# Substitutions in a nanobody against a sponge death domain protein

The target is a death domain-containing protein from Amphimedon queenslandica.

Target sequence: MPNPELLMKKVPLQRDLLRLFNGQSDQWQTIGTGLGVSHSDLMPLPGQALNNLGMIFDRWLKAYKNVTWKAICNLCEDWDQLGQSKAKVAKFLESDRAHEEYGTKPDFDG

Starting nanobody, numbered sequentially along the chain: QVQLQESGGGLVQPGGSLRLSCAASGTTLRLFTSGWYRQAPGKERELVASINNTGITKYAESVEGRFTISRDNVKNTLYLQMNSLKPEDTAMYYCRDGLYNSWGQGTQVTVSS

Predicted starting complex, target first:
Amino acid sequence: MPNPELLMKKVPLQRDLLRLFNGQSDQWQTIGTGLGVSHSDLMPLPGQALNNLGMIFDRWLKAYKNVTWKAICNLCEDWDQLGQSKAKVAKFLESDRAHEEYGTKPDFDG
Amino acid sequence: QVQLQESGGGLVQPGGSLRLSCAASGTTLRLFTSGWYRQAPGKERELVASINNTGITKYAESVEGRFTISRDNVKNTLYLQMNSLKPEDTAMYYCRDGLYNSWGQGTQVTVSS
């Protein structure tokens, strides 16, 4: 059984964030604002949304201040337009794959 | 397809107790804030109690100390234990999931002598 509570405390890998949010990369400004990440230097040009999203996640992860899956869940909860990514995050965090990847598989002793 | 099925409402005398249940399918209750809301005739739907993804609860001032929200993550079910019921608690009670912000059909609670 996956334990989302343990996984919620783990630091997301950027590759997982990009995979889960790439379908809403056009929301990169909202995501940056919601994560408290500066993005005023990023240009809102066609074809740059995914790169901008990657920059925002990189800046957020390097901040080392409450950078956990819990914060990603709260981001998705606070911003209704992120509903597609919210569903993908929920599905991932409930999966056996996520718990294997982040080392949070249930301990059979306890 | 999200399904939220509330149950446990009914007619009860003042001072009585009821336990509401909300069985969820097609959604998960444990990753986001879910809660109980109520709506009395002619009034707006109001938050009664919520529980977030780490188990932290919040209550409307009018019910604090009398109502307890809880969640069974295995059964994917949300509960509201209502004690010391008062006539002003009379309302339709609704469960709301945090993933899709869906509502159940509601369960009626009526507190009268």

The structures and binding effects here are all computed, and only experiments could confirm them.

## Step 1: Phe32Tyr

The reference, meaning the best design so far, is initially the starting nanobody. Its Phe32, in CDR1, rests against the target's Cys73, Glu77 and Lys86. What happens to binding if we go with Phe32Tyr?

Predicted binding gets much weaker, and no reliable complex emerges. Tyrosine adds only a hydroxyl, so the site may have little room for a polar tip.

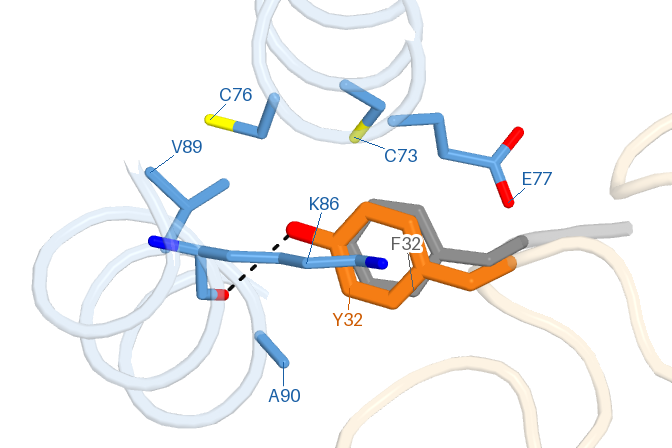
Phe32Tyr near target Cys73, Glu77 and Lys86, with the old side chain gray, the new one orange and target residues blue. Each close-up shows one of several predicted models, with close polar atoms joined by dashes; the discussion ignores those that don't recur across predictions.

## Step 2: Thr33Val

The binder's Thr33, also in CDR1, hydrogen-bonds to target Glu77 through both backbone and side chain. Does Thr33Val help or harm binding?

It harms predicted binding badly, leaving the binder's placement uncertain. Valine has threonine's shape but offers a methyl where the carboxylate had a hydroxyl, probably a poor trade.

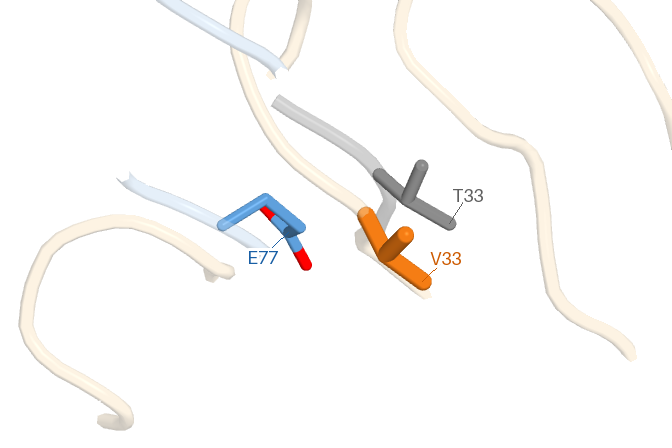
Thr33Val beside target Glu77.

## Step 3: Thr33Ser

Take the same threonine, bonded to target Glu77. True or false: Thr33Ser would cost the binder some binding?

True, binding is predicted to drop. Serine keeps both hydrogen bonds, so the contacts do not explain the loss. Threonine's methyl may help hold the hydroxyl in position.

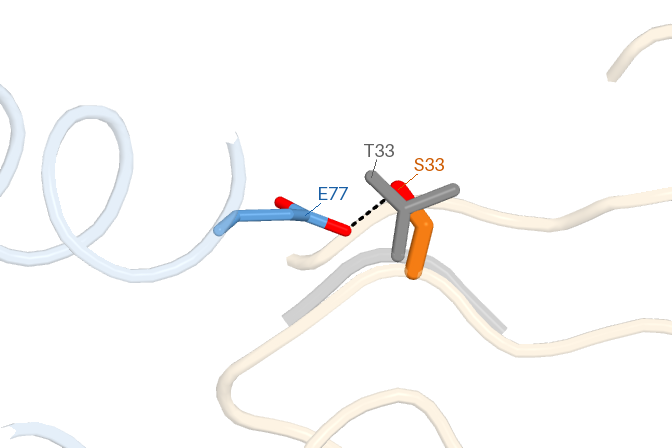
Thr33Ser beside target Glu77.

## Step 4: Arg30Lys

Arg30 in the binder's CDR1 lies against target Pro4 and forms a salt bridge with Glu94. Can you explain what Arg30Lys does to binding?

It severely impairs modelled binding, and no trustworthy arrangement is found. Keeping the positive charge is evidently not enough, though why lysine fares so poorly is unclear.

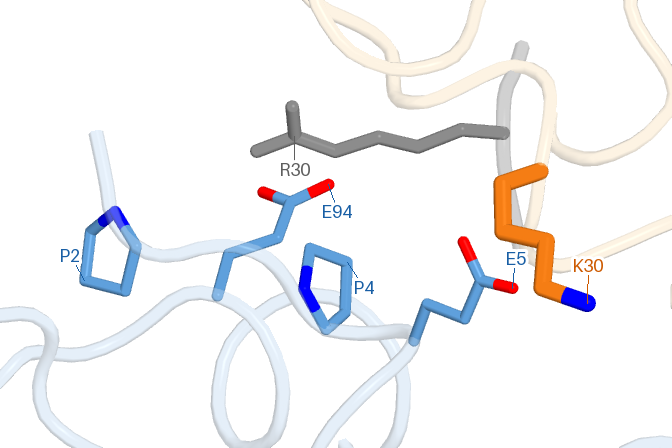
Arg30Lys near target Pro4, Glu5 and Glu94.

## Step 5: Leu31Lys

Its CDR1 neighbour Leu31 sits against the target's Pro4 and Ala90. In which direction does Leu31Lys push binding?

Steeply downward in the prediction, with no dependable docking. Both partners are nonpolar, and burying a charge between them is likely to be costly.

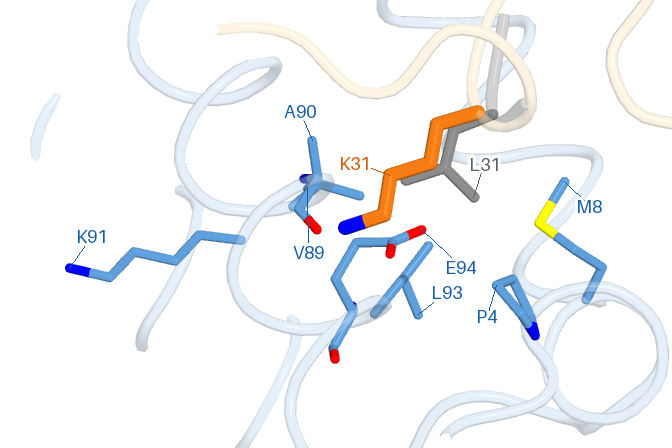
Leu31Lys, laid onto the earlier design's pose, near target Pro4, Met8, Ala90 and Leu93.

## Step 6: Phe32Leu

Return to the binder's Phe32, lying against target Cys73, Glu77 and Lys86. What happens if we choose Phe32Leu?

Computed binding gets far weaker, and the complex becomes uncertain. Leucine is hydrophobic too, but its smaller, branched side chain probably cannot replace a flat ring.

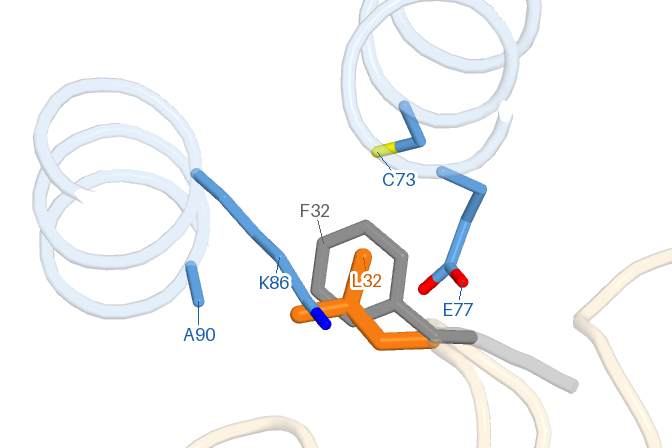
Phe32Leu among target Cys73, Glu77, Lys86 and Ala90.

## Step 7: Tyr100Trp

Tyr100, in the binder's CDR3, only grazes target Ala87. Plainly, does Tyr100Trp help or harm?

It harms predicted binding. Yet tryptophan makes fuller contact with Ala87, and the binder's Phe32 now reaches target Ala90. These gains leave the loss unexplained, and show that extra contact need not make a better design.

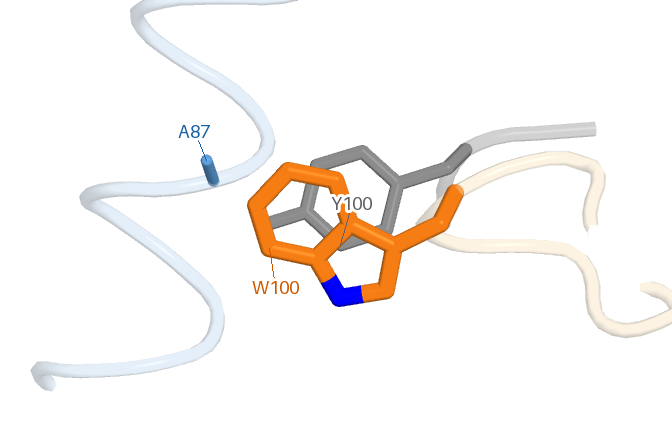
Tyr100Trp beside target Ala87.

## Step 8: Gly98Phe

The backbone of Gly98, in CDR3, hydrogen-bonds to target Lys86. True or false: Gly98Phe would give up some binding?

True, much of the predicted binding is lost, along with any convincing fit. Glycine allows backbone angles that other residues resist, so phenylalanine may distort the loop or crowd the binder itself.

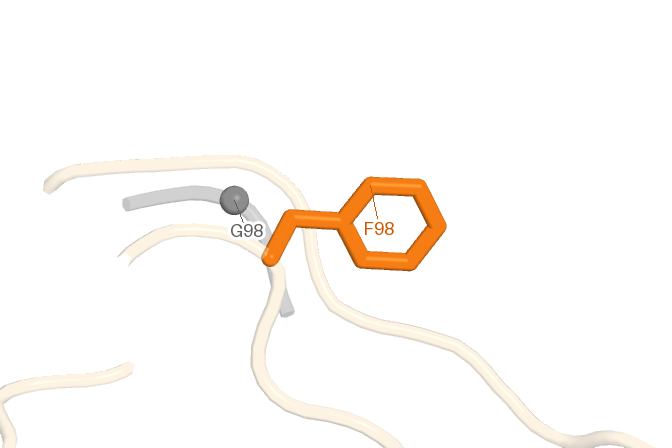
Gly98Phe, with no target residue close enough to be drawn.

## Step 9: Arg30Ser

Consider again the binder's Arg30, touching target Pro4 and paired with Glu94. What does Arg30Ser do to binding?

It leaves expected binding about unchanged, and the reference stands. Serine gives up both contacts and merely brushes target Glu5 and Met8. The salt bridge therefore seems dispensable, as those exposed to water often are.

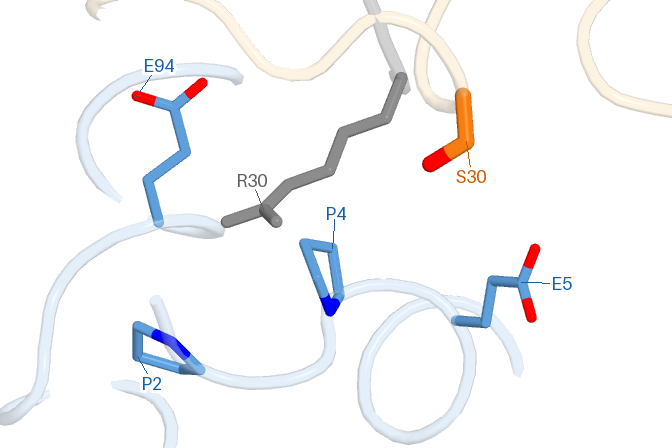
Arg30Ser near target Pro4, Glu5 and Glu94.

## Step 10: Phe32Trp

The binder's Phe32 still meets target Cys73, Glu77 and Lys86. Which way does Phe32Trp push binding?

Sharply downward, by prediction, and the binder finds no clear position. The double ring is probably too bulky. With tyrosine and leucine also faring poorly, the site appears closely matched to phenylalanine.

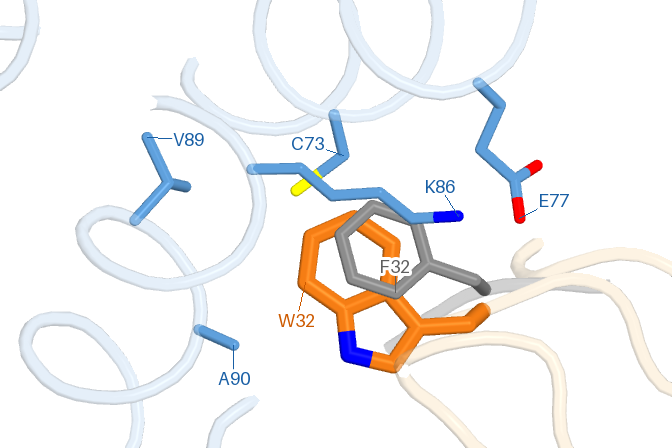
Phe32Trp among target Cys73, Glu77, Lys86 and Ala90.

## Step 11: Arg30Ile

The reference still has Arg30 against target Pro4 and Glu94. What happens to binding with Arg30Ile?

It is predicted to improve, and this design becomes the reference. Isoleucine lies against target Glu5, while the binder's Thr28 gains contact with Pro4 and its Phe32 with Ala90. A compact hydrophobic residue may seat CDR1 better than a long charged one, while adding packing that serine cannot.

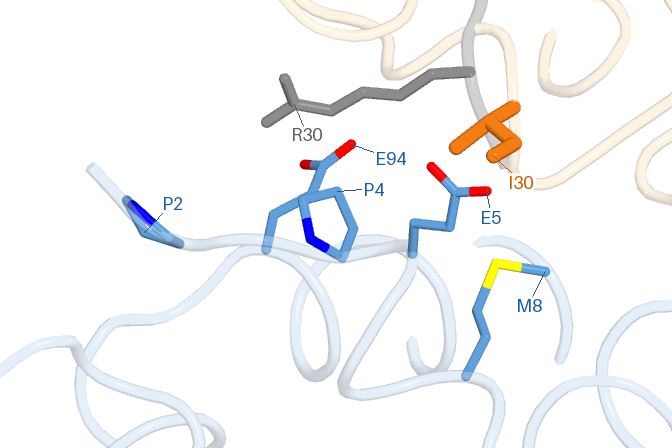
Arg30Ile near target Pro4, Glu5, Met8 and Glu94.

## Step 12: Leu99Ile

In the new reference, CDR3's Leu99 leans on target Lys86 and Ala90. Does Leu99Ile help or harm?

It harms modelled binding. Isoleucine keeps Ala90 but lets go of Lys86. The binder's Phe32 also loses Ala90, although its Leu31 gains target Leu93. Branching closer to the backbone seems to suit this surface less well.

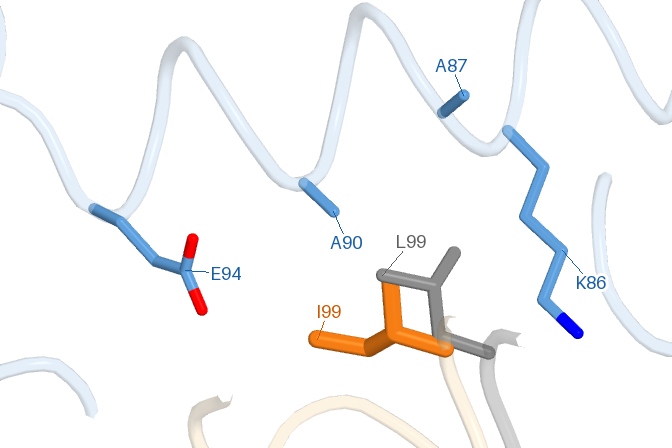
Leu99Ile near target Lys86, Ala87 and Ala90.

## Step 13: Thr54Ala

Thr54, in the binder's CDR2, now makes only glancing contact with target Lys70. True or false: Thr54Ala would cost some binding?

False; the design gains predicted binding and becomes the reference, carrying Arg30Ile/Thr54Ala. Alanine touches Lys70 just as lightly, so the contacts offer no explanation. Perhaps a smaller side chain lets the loop settle more easily.

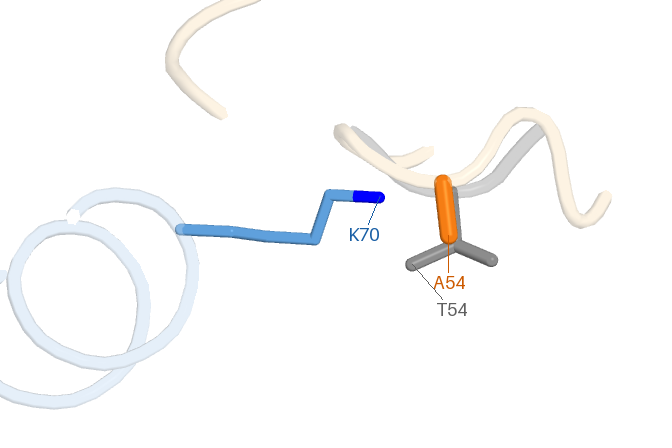
Thr54Ala beside target Lys70.

## Step 14: Leu31Gln

The binder's Leu31 now nestles among target Met8, Cys73, Ala90 and Leu93. How would you expect Leu31Gln to affect binding?

It greatly impairs computed binding, and no credible complex results. Glutamine is uncharged, but its amide needs hydrogen-bond partners that these side chains hardly supply. Together with lysine, it suggests that this patch rejects polar groups.

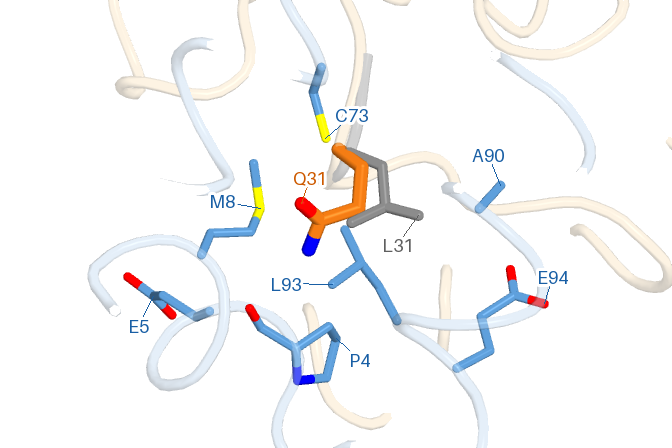
Leu31Gln, laid onto the earlier design's pose, near target Met8, Cys73, Ala90 and Leu93.

## Step 15: Asn53Met

Asn53, in CDR2, touches target Met8 and Lys70 and hydrogen-bonds to Asn74. In which direction does Asn53Met move binding?

Far downward, according to the prediction. Methionine keeps Met8 and Lys70 and adds Cys73, but the hydrogen bond is gone. The binder's Ile30 also loses Met8, and its Phe32 loses Ala90. The longer side chain probably both removes a polar anchor and nudges CDR1 aside.

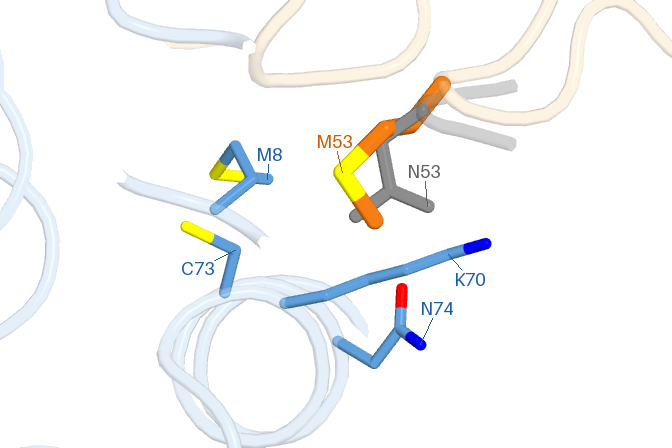
Asn53Met among target Met8, Lys70, Cys73 and Asn74.

## Step 16: Leu99Trp

Look again at the binder's Leu99, resting on target Lys86 and Ala90. What happens if we go with Leu99Trp?

Predicted binding gets much weaker, with the docking left in doubt. The rigid indole may not fit against this helix. Since isoleucine also lost ground, shape seems to matter here beyond hydrophobicity.

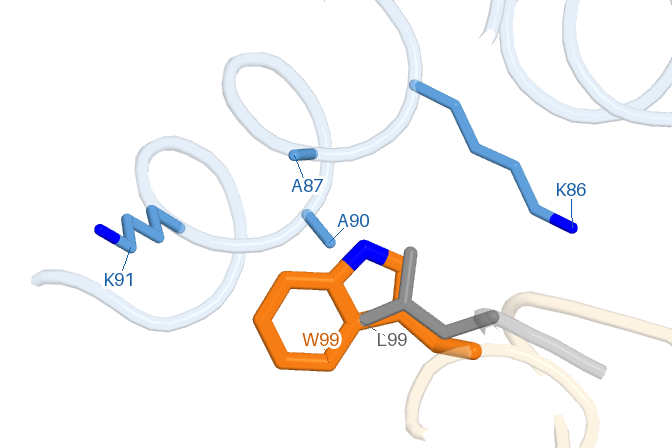
Leu99Trp near target Lys86, Ala87, Ala90 and Lys91.

## Step 17: Thr33Arg

The binder's Thr33 retains its backbone and side-chain hydrogen bonds to target Glu77. Is Thr33Arg a help or a harm?

A harm, as modelled. The backbone bond survives, but the side-chain bond goes and no salt bridge replaces it. Set beside valine and serine, this suggests that Glu77 is best served by threonine's hydroxyl and shape together.

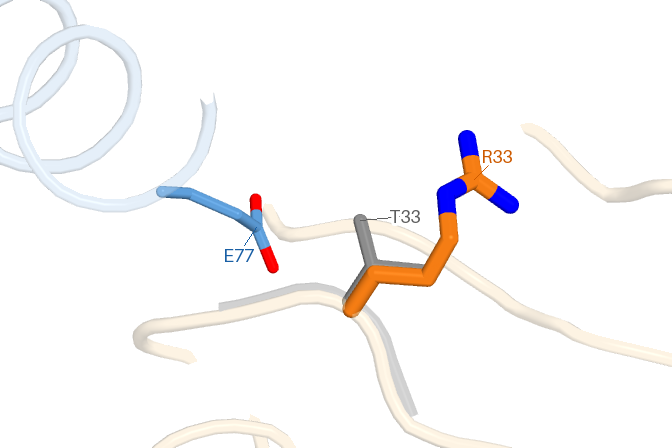
Thr33Arg beside target Glu77.

## Step 18: Thr28Trp

Thr28, in CDR1, touches target Pro4 and Glu94, and hydrogen-bonds to Glu94 through backbone and side chain. True or false: Thr28Trp would sacrifice some binding?

False; predicted binding rises, and this becomes the reference. Tryptophan keeps the backbone bond to Glu94 and contact with it, spreads across target Met1, Pro2, Asn3 and Pro4, and hydrogen-bonds to the backbone of Met1 and Pro2.

The side-chain bond to Glu94 is lost, but the binder's Thr27 now supplies one, and its Leu31 gains Pro4 and Glu94. The target's N-terminal loop apparently offers room and surface for a broad ring.

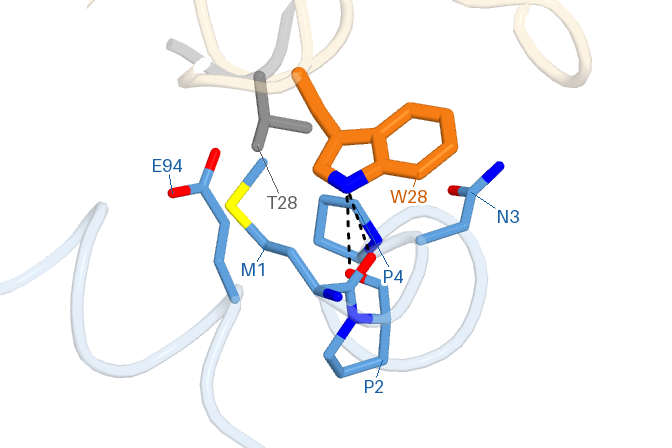
Thr28Trp near target Met1, Pro2, Asn3, Pro4 and Glu94.

## Step 19: Phe32Tyr

With Trp28, Ile30 and Ala54 in place, the binder's Phe32 still lies against target Cys73, Glu77 and Lys86. What does Phe32Tyr do to binding now?

It again impairs predicted binding heavily, though this time a complex is resolved. Tyrosine keeps all three contacts and hydrogen-bonds to the backbone of Lys86. The binder's Leu99 gains target Ala87 and its Trp28 gains target His99, but Trp28 loses contact with Met1 and its bonds to Met1 and Pro2. Accommodating the hydroxyl may shift the binder at the expense of that N-terminal grip.

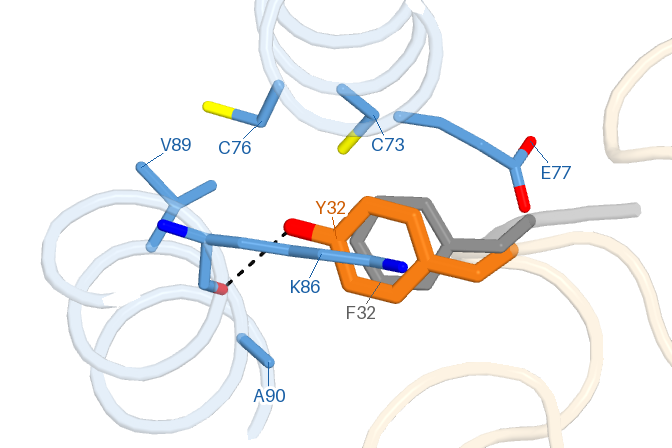
Phe32Tyr among target Cys73, Glu77, Lys86 and Ala90.

## What this target wants from a binder

The best design carries Thr28Trp/Arg30Ile/Thr54Ala. It is predicted to bind far better than the starting nanobody, and its interface is modelled with confidence.

Final sequence: QVQLQESGGGLVQPGGSLRLSCAASGTWLILFTSGWYRQAPGKERELVASINNAGITKYAESVEGRFTISRDNVKNTLYLQMNSLKPEDTAMYYCRDGLYNSWGQGTQVTVSS

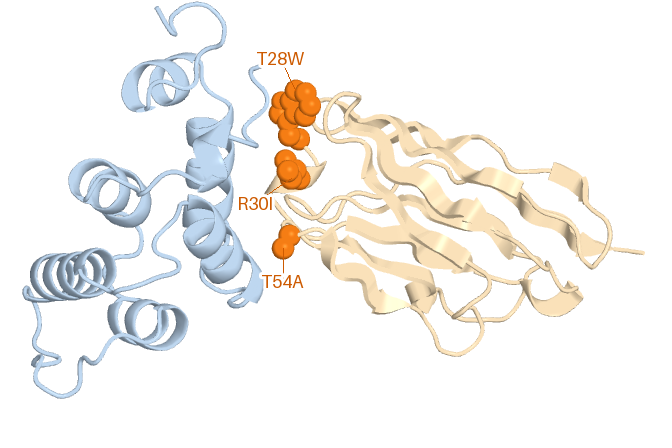
The final complex, with the target pale blue, the binder pale orange and the side chains that differ from the start as orange spheres.

The predictions favor an interface carried mainly by the binder's CDR1. They favor a broad aromatic, Trp28, against the target's N-terminal loop, and compact, hydrophobic Ile30 against target Pro4, Glu5 and Met8. Binder Leu31 suits the largely nonpolar patch around target Met8, Ala90 and Leu93, while binder Phe32 fits against target Cys73, Glu77 and Lys86 better than any replacement tried.

Around this core, the favored polar links join binder Thr33 to target Glu77, binder Asn53 to target Asn74, and the backbone of binder Gly98 to target Lys86. Binder Thr27 and framework Asn73 also hydrogen-bond to target Glu94 and Asn3 respectively, though neither was varied. The predictions prefer leucine at binder position 99 and small alanine at 54.

They discourage lysine at binder position 30, polar or charged side chains at 31, a change of size at 32, replacing Thr33 or Asn53, and added bulk at 98 to 100. A new contact or an opposite charge is not enough in itself: the favored side chains appear to fit their own patch without disturbing the rest of the interface.